The target is a fucose binding protein from Marinomonas, or possibly one domain of it: MLYNIPSLITPELLYAMRAMGHGDELLITDANFPATSHGQECIRLSGVNSSEALAAILTLLPIDTFVDNPFITMEVVDQPDITPPTVQHFAQIIKEETAFRSSPVGLERFEFYERAKKAFVIIQTSDIRPYANIIIKKGVINHAN

The starting design is a minibinder of 65 residues: GRRERFRVVLKLLRQLKAEAKKRNFKGIEEILEEIRDYLEKNGDPEEAEDTMQIALLYVYRTLNQ

The site centers on a target helix bearing P11, E12, L14, Y15, A16 and R18. The target's E41, F120 and V121 lie beside it, as does the loop near the start of its chain. The binder meets this surface with its first and third helices. Each variant is made from the baseline, the best design so far, and compared with it. All structures here are modeled, so read every effect on binding as a prediction rather than a measurement.

Say we engineer F6L/Y60E into the binder. Gain, loss, or no real change in binding?

Result: A large predicted gain. In the binder's first helix, L6 packs against the target's Y15, A16, E41, F120 and V121, just as F6 did. Position 60, in the third helix, makes no steady contact before or after. The binder's L10 now reaches the target's I43, and its E47 hydrogen bonds to Y15, while its R7 loses polar contacts with G39 and E41. Leucine may fit this largely nonpolar pocket better, though the two mutations share the credit here. Both enter the baseline.

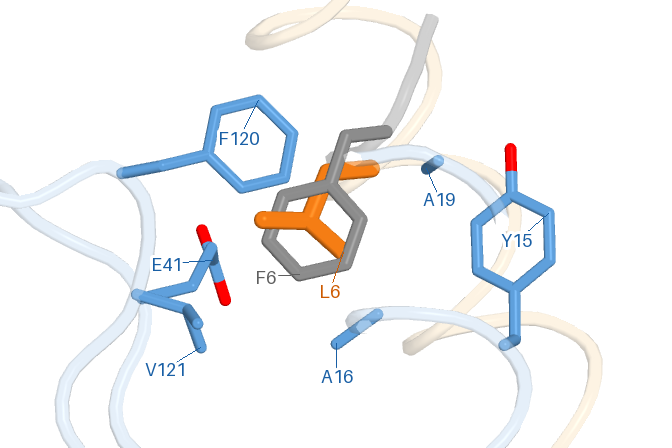
F6L beside the target's Y15, A16, E41, F120 and V121, with the old side chain in gray, the new one in orange and target residues in blue. Each close-up shows one of several predicted models, with close polar atoms joined by dashes; only those that persist from model to model count as bonds in the text.

In which direction does R14M push binding?

Result: Downward, by prediction. The binder's R14, in the first helix, hydrogen bonds to the backbone of the target's C42. Methionine cannot donate that bond and only grazes the target's E12. A long, positive side chain probably suits this spot near the acidic E12 and E41. R14 stays.

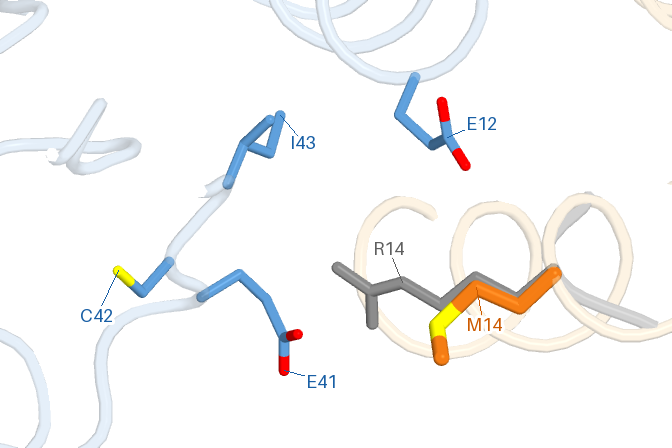
R14M with the target's E12, E41, C42 and I43.

Weaker or stronger: the binder with R36E?

Result: Neither; predicted binding is about the same. Position 36 lies in the binder's second helix and has no steady target contact with either charge, which likely explains the indifference. The binder's R2 picks up a contact with the target's G21, to no clear effect. The mutation is not kept.

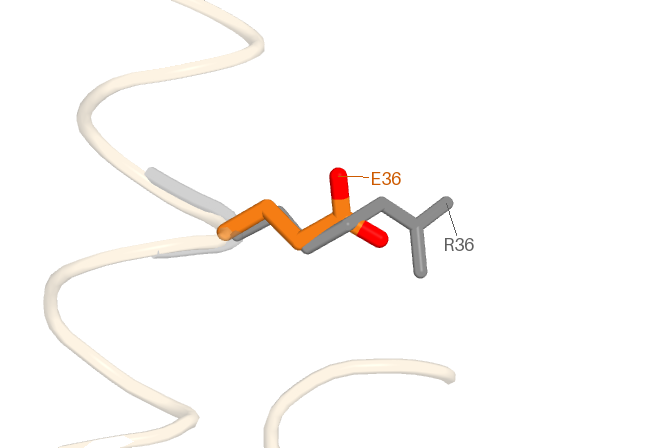
R36E, with no target residue near enough to be drawn.

Say we put L6Q into the binder. Gain, loss, or no real change?

Result: A large predicted loss. The binder's L6 was nestled among the target's Y15, A16, E41, F120 and V121. With glutamine, the model cannot place the binder reliably, so there are no new contacts to read. Burying a polar amide among mostly nonpolar groups is a plausible cost. The baseline keeps L6.

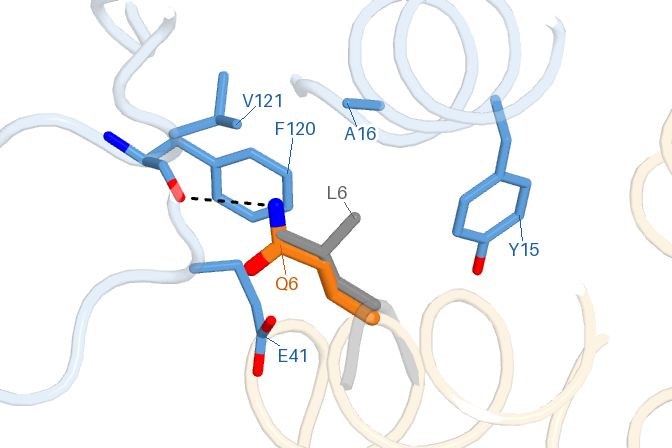
L6Q with the target's Y15, A16, E41, F120 and V121.

Which way does V9F move binding?

Result: Sharply downward in the prediction. Valine and phenylalanine at this first-helix position both rest against the target's Y15, so the contacts do not explain the drop. The ring may simply be too bulky for the space. V9 stays.

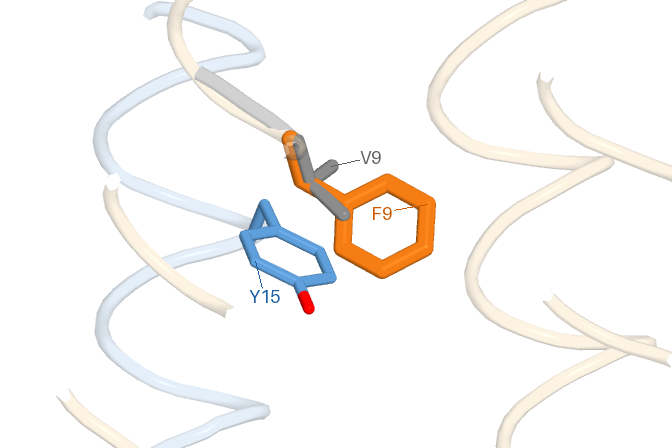
V9F next to the target's Y15.

Weaker or stronger: the binder with L6N?

Result: Much weaker, as modeled. The binder's N6 still touches the target's Y15 and F120 but gives up A16, E41 and V121. Asparagine is close to leucine in size, which suggests that polarity is much of the trouble, as with glutamine. The baseline is unchanged.

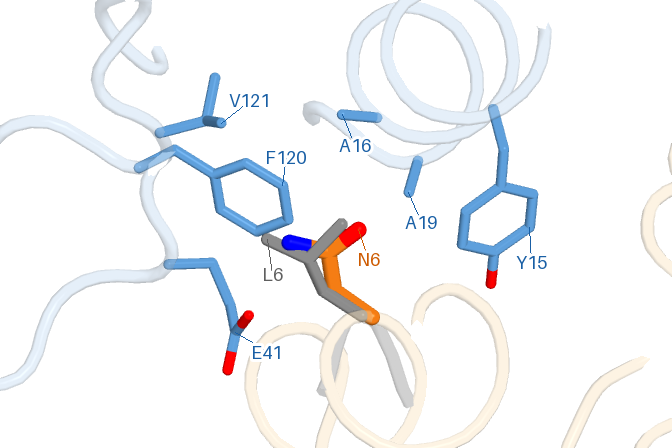
L6N with the target's Y15, A16, A19, E41, F120 and V121.

Say we engineer L6F/Y58M/R61K into the binder. Gain, loss, or no real change?

Result: A predicted gain. The binder's F6 keeps leucine's contacts and adds the target's A19. In the third helix, M58 retains tyrosine's packing on the target's P11 but loses its contact and hydrogen bond with E12. The binder's K61 leans on P11, whereas arginine hydrogen bonded to the backbone of the target's I5 and I9.

A design can thus rank higher while shedding hydrogen bonds. This variant alone cannot tell us which mutation helps, and all three pass into the baseline.

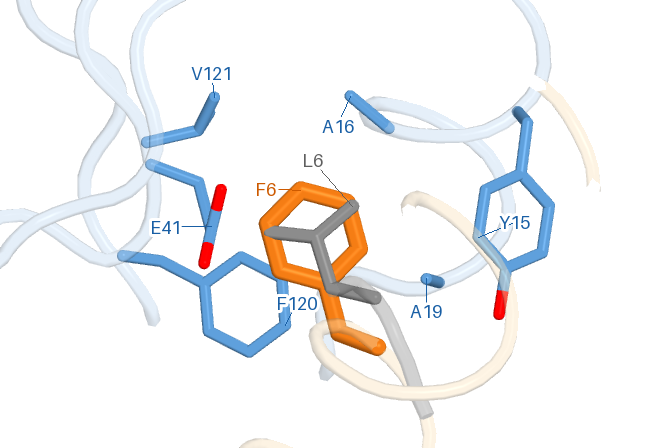
L6F with the target's Y15, A16, A19, E41, F120 and V121.

In which direction does K61R push binding?

Result: Upward, by prediction. The binder's R61 keeps lysine's packing on the target's P11 and adds hydrogen bonds to the backbone of S7 and I9. Arginine's broad guanidinium group can serve several backbone carbonyls at once, which probably suits this target loop. R61 rejoins the baseline.

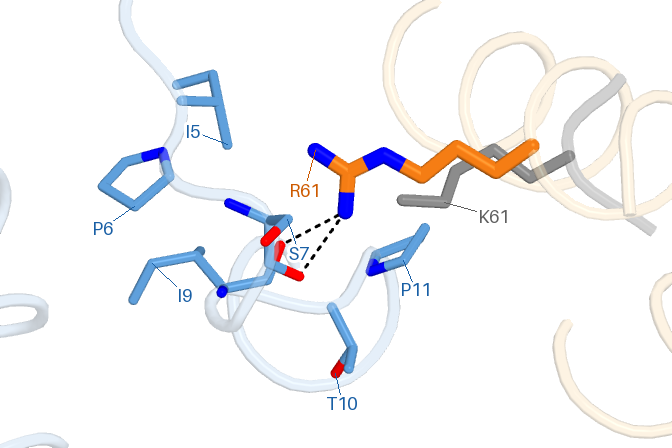
K61R with the target's I5, P6, S7, I9, T10 and P11.

Weaker or stronger: the current baseline with F6L?

Result: Stronger, as modeled. The binder's L6 gives up the target's A19 but holds the rest of the pocket. Elsewhere, the binder's L10 gains I43 and its M58 gains E12, while its L13 leaves Y15 and its R14 loses a salt bridge to E12. The smaller leucine may let neighboring side chains settle closer.

Since undoing R61K and L6F each helps, Y58M is the likely source of the three-mutation variant's gain. The baseline is now the starting design plus F6L/Y58M/Y60E.

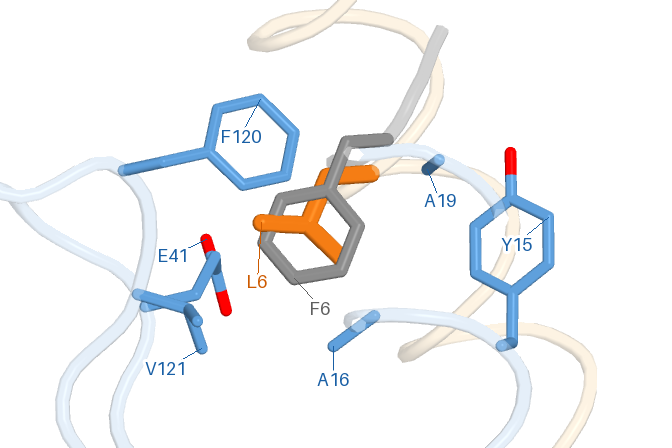
F6L with the target's Y15, A16, A19, E41, F120 and V121.

Say we introduce L6K/R36E. Gain, loss, or no real change?

Result: A large predicted loss. The binder's K6 touches the target's Y15, E41 and F120 and hydrogen bonds to the F120 backbone, but it loses A16 and V121. The binder's E36 stays clear of the target. Because R36E made little difference earlier, a charge in the nonpolar pocket is the likelier cause. Neither mutation is kept.

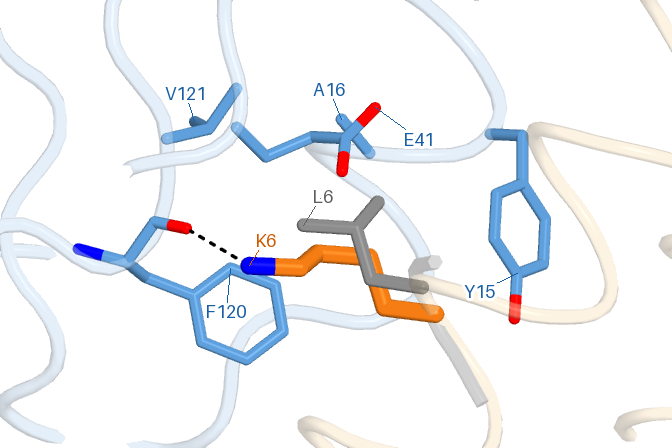
L6K with the target's Y15, A16, E41, F120 and V121.

In which direction does L10F/R14S/R61K push binding?

Result: Far downward, by prediction. In the binder's first helix, F10 keeps leucine's contacts with the target's E12, E41 and I43 and adds Y15. However, S14 loses arginine's salt bridge to E41 and its hydrogen bond to the C42 backbone. The binder's K61 merely brushes S7, where arginine bonded to the backbone of I5, P6, S7 and I9. Losing both arginines could account for the drop, leaving the effect of L10F unknown. The baseline stands.

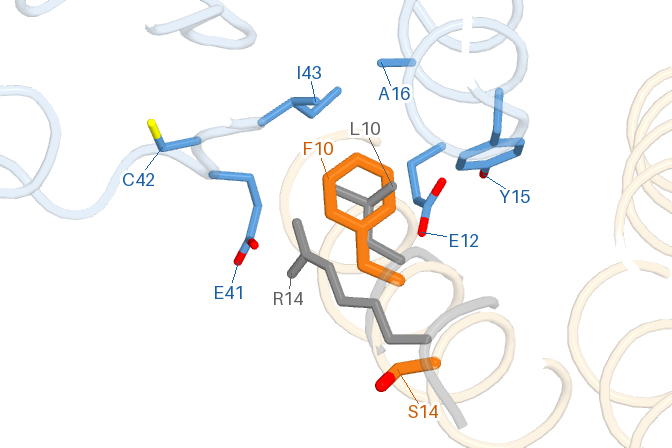
L10F and R14S with the target's E12, Y15, E41, C42 and I43.

Weaker or stronger: the binder with L10V/M58I/R61N?

Result: Much weaker, as modeled, and no dependable placement of the binder emerges. The original side chains covered the target's E12, E41, I43, P11 and the loop from I5 to I9. All three replacements have less reach, and valine and isoleucine are less comfortable in helices. Any of these changes could contribute, and none is kept.

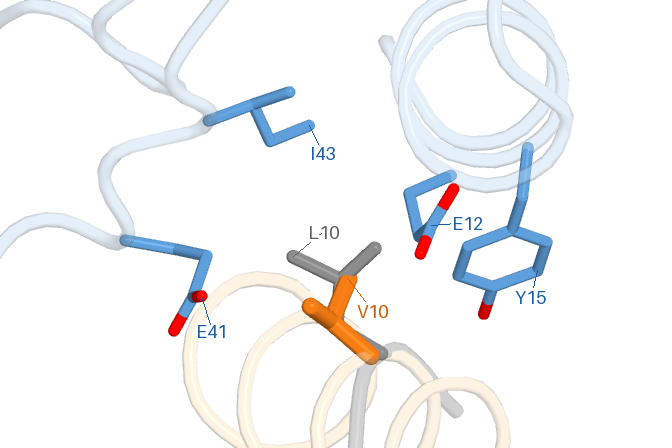
L10V with the target's E12, Y15, E41 and I43.

Say we engineer R7K/L10Y/Q53S into the binder. Gain, loss, or no real change?

Result: A large predicted loss. The binder's K7 packs on the target's E41 as arginine did, and its third-helix S53 rests on L2, which glutamine hardly reached. The binder's Y10 adds packing on Y15 and a hydrogen bond to the E12 backbone. Yet its L6 slips off V121, and its R14 loses the bond to C42. The larger ring may displace the first helix, though no single mutation is isolated. The baseline holds.

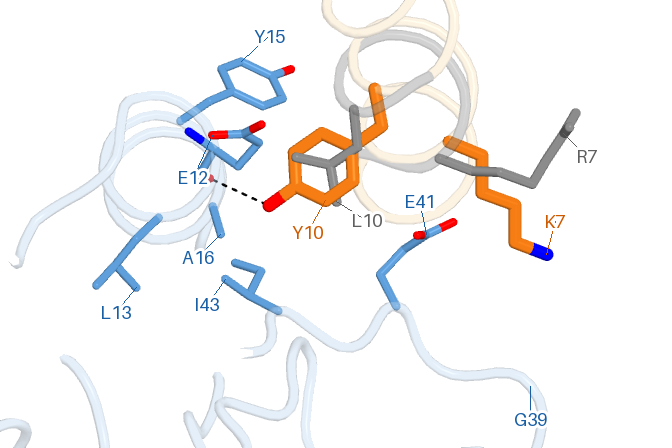
L10Y and R7K with the target's E12, Y15, G39, E41 and I43.

Which way does R2V/L6W/E47Q move binding?

Result: Steeply downward in the prediction. The binder's R2, at the start of the first helix, packed on the target's G21 and F120 and formed a salt bridge with D24; valine only skims A19. The binder's Q47, in the third helix, trades a hydrogen bond to Y15 for packing on R18. Its W6 keeps the pocket contacts and adds A19, but its R3 loses hydrogen bonds to the backbone of K118 and A119. Crowding by tryptophan and the lost polar contacts may all play a part. None of the three is kept.

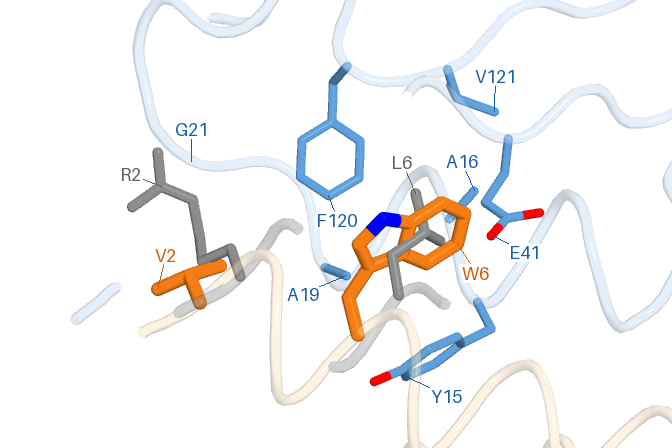
L6W and R2V with the target's Y15, A16, A19, G21, E41, F120 and V121.

Weaker or stronger: the binder with L6F/M58R?

Result: Weaker, as modeled. The binder's F6 again adds the target's A19, and its R58 stays on P11 while turning methionine's packing on E12 into a salt bridge. The binder's E47 loses its hydrogen bond to Y15. Phenylalanine at position 6 already ranks below leucine in this background, so we can say only that M58R does not make up the difference. The baseline remains.

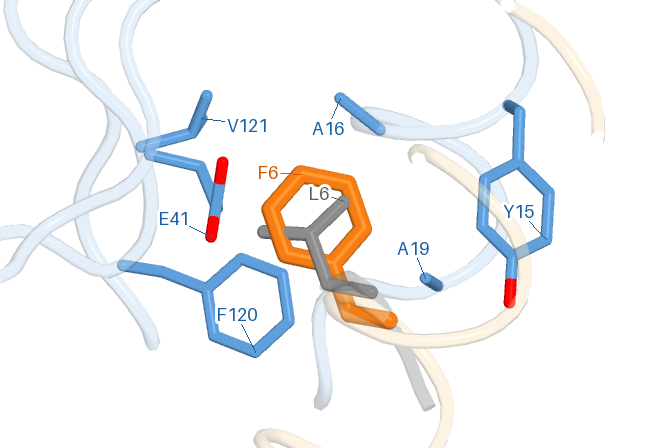
L6F with the target's Y15, A16, A19, E41, F120 and V121.

Say we introduce L6Q/E40K/M58A. Gain, loss, or no real change?

Result: A large predicted loss. The binder's Q6 lets go of the target's A16 and V121, and its A58 keeps P11 but no longer reaches E12. Position 40, in the second helix, has no steady contact either way. Given its earlier showing, L6Q may be enough to explain the loss. This variant is set aside.

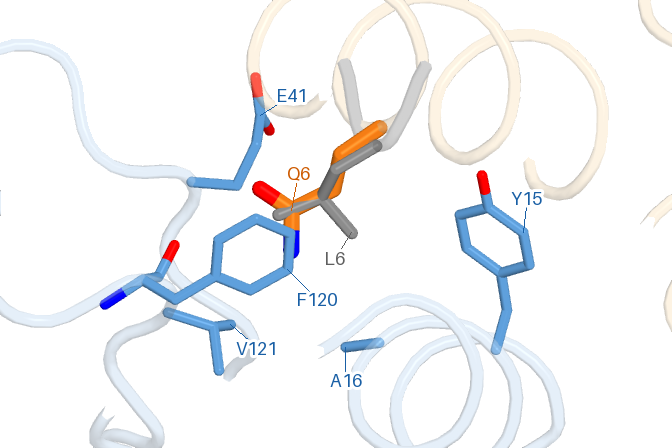
L6Q with the target's Y15, A16, E41, F120 and V121.

In which direction does L6Q alone push the current baseline?

Result: Far downward, by prediction. This time the model places the binder, with Q6 against the target's Y15, E41 and F120 but off A16 and V121. The binder's L10 also loses I43, and its R3 loses the bond to K118. The pattern matches asparagine and lysine, suggesting that polar side chains cannot settle against the pocket's nonpolar residues. L6 stays.

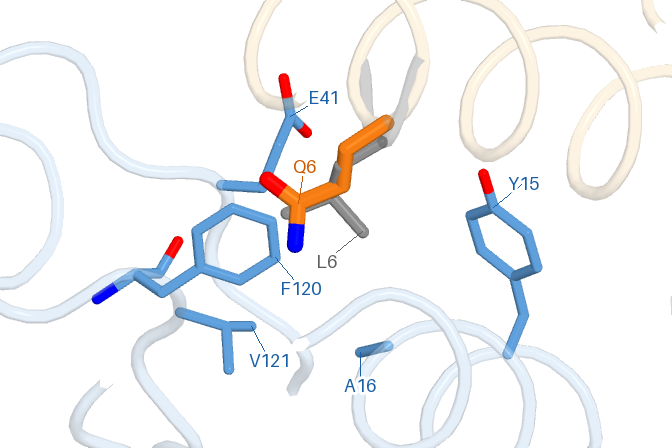
L6Q with the target's Y15, A16, E41, F120 and V121.

The best design overall carries F6L/Y58M/Y60E. It is predicted to bind far better than the starting design, with a confidently modeled interface.

Its sequence is: GRRERLRVVLKLLRQLKAEAKKRNFKGIEEILEEIRDYLEKNGDPEEAEDTMQIALLMVERTLNQ

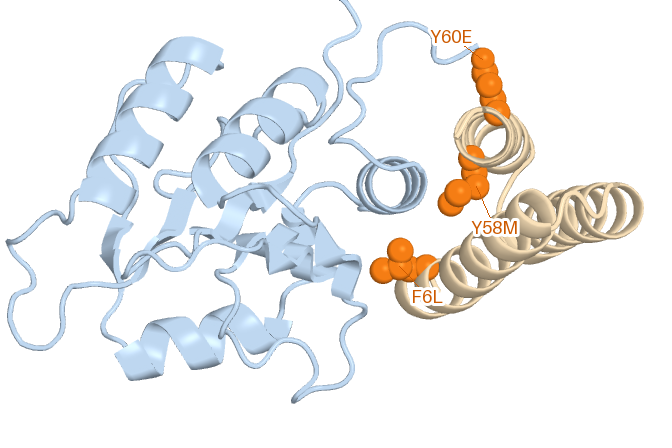
The whole final complex, with the target in pale blue, the binder in pale orange and the side chains that differ from the start as orange spheres.

The predictions favor a nonpolar center bordered by arginines. The clearest preference is at binder position 6, facing the target's Y15, A16, F120 and V121: leucine does best, phenylalanine is tolerated, and polar or charged residues fare badly. Position 9, beside Y15, prefers valine to phenylalanine. Leucine at 10 and methionine at 58 are the best-supported choices near the target's I43 and P11, though their alternatives were tried only in combinations.

At the edges, the predictions favor the binder's R14 for the target's E41 and C42 backbone, and its R61 for the loop backbone from I5 to I9. The binder's R2, R3, E47, D50, I54 and L57 also make contacts in the final model, but none was tested alone. Avoid polarity at position 6, bulk at position 9 and the loss of R14 or R61, and do not assume that an added contact means stronger predicted binding.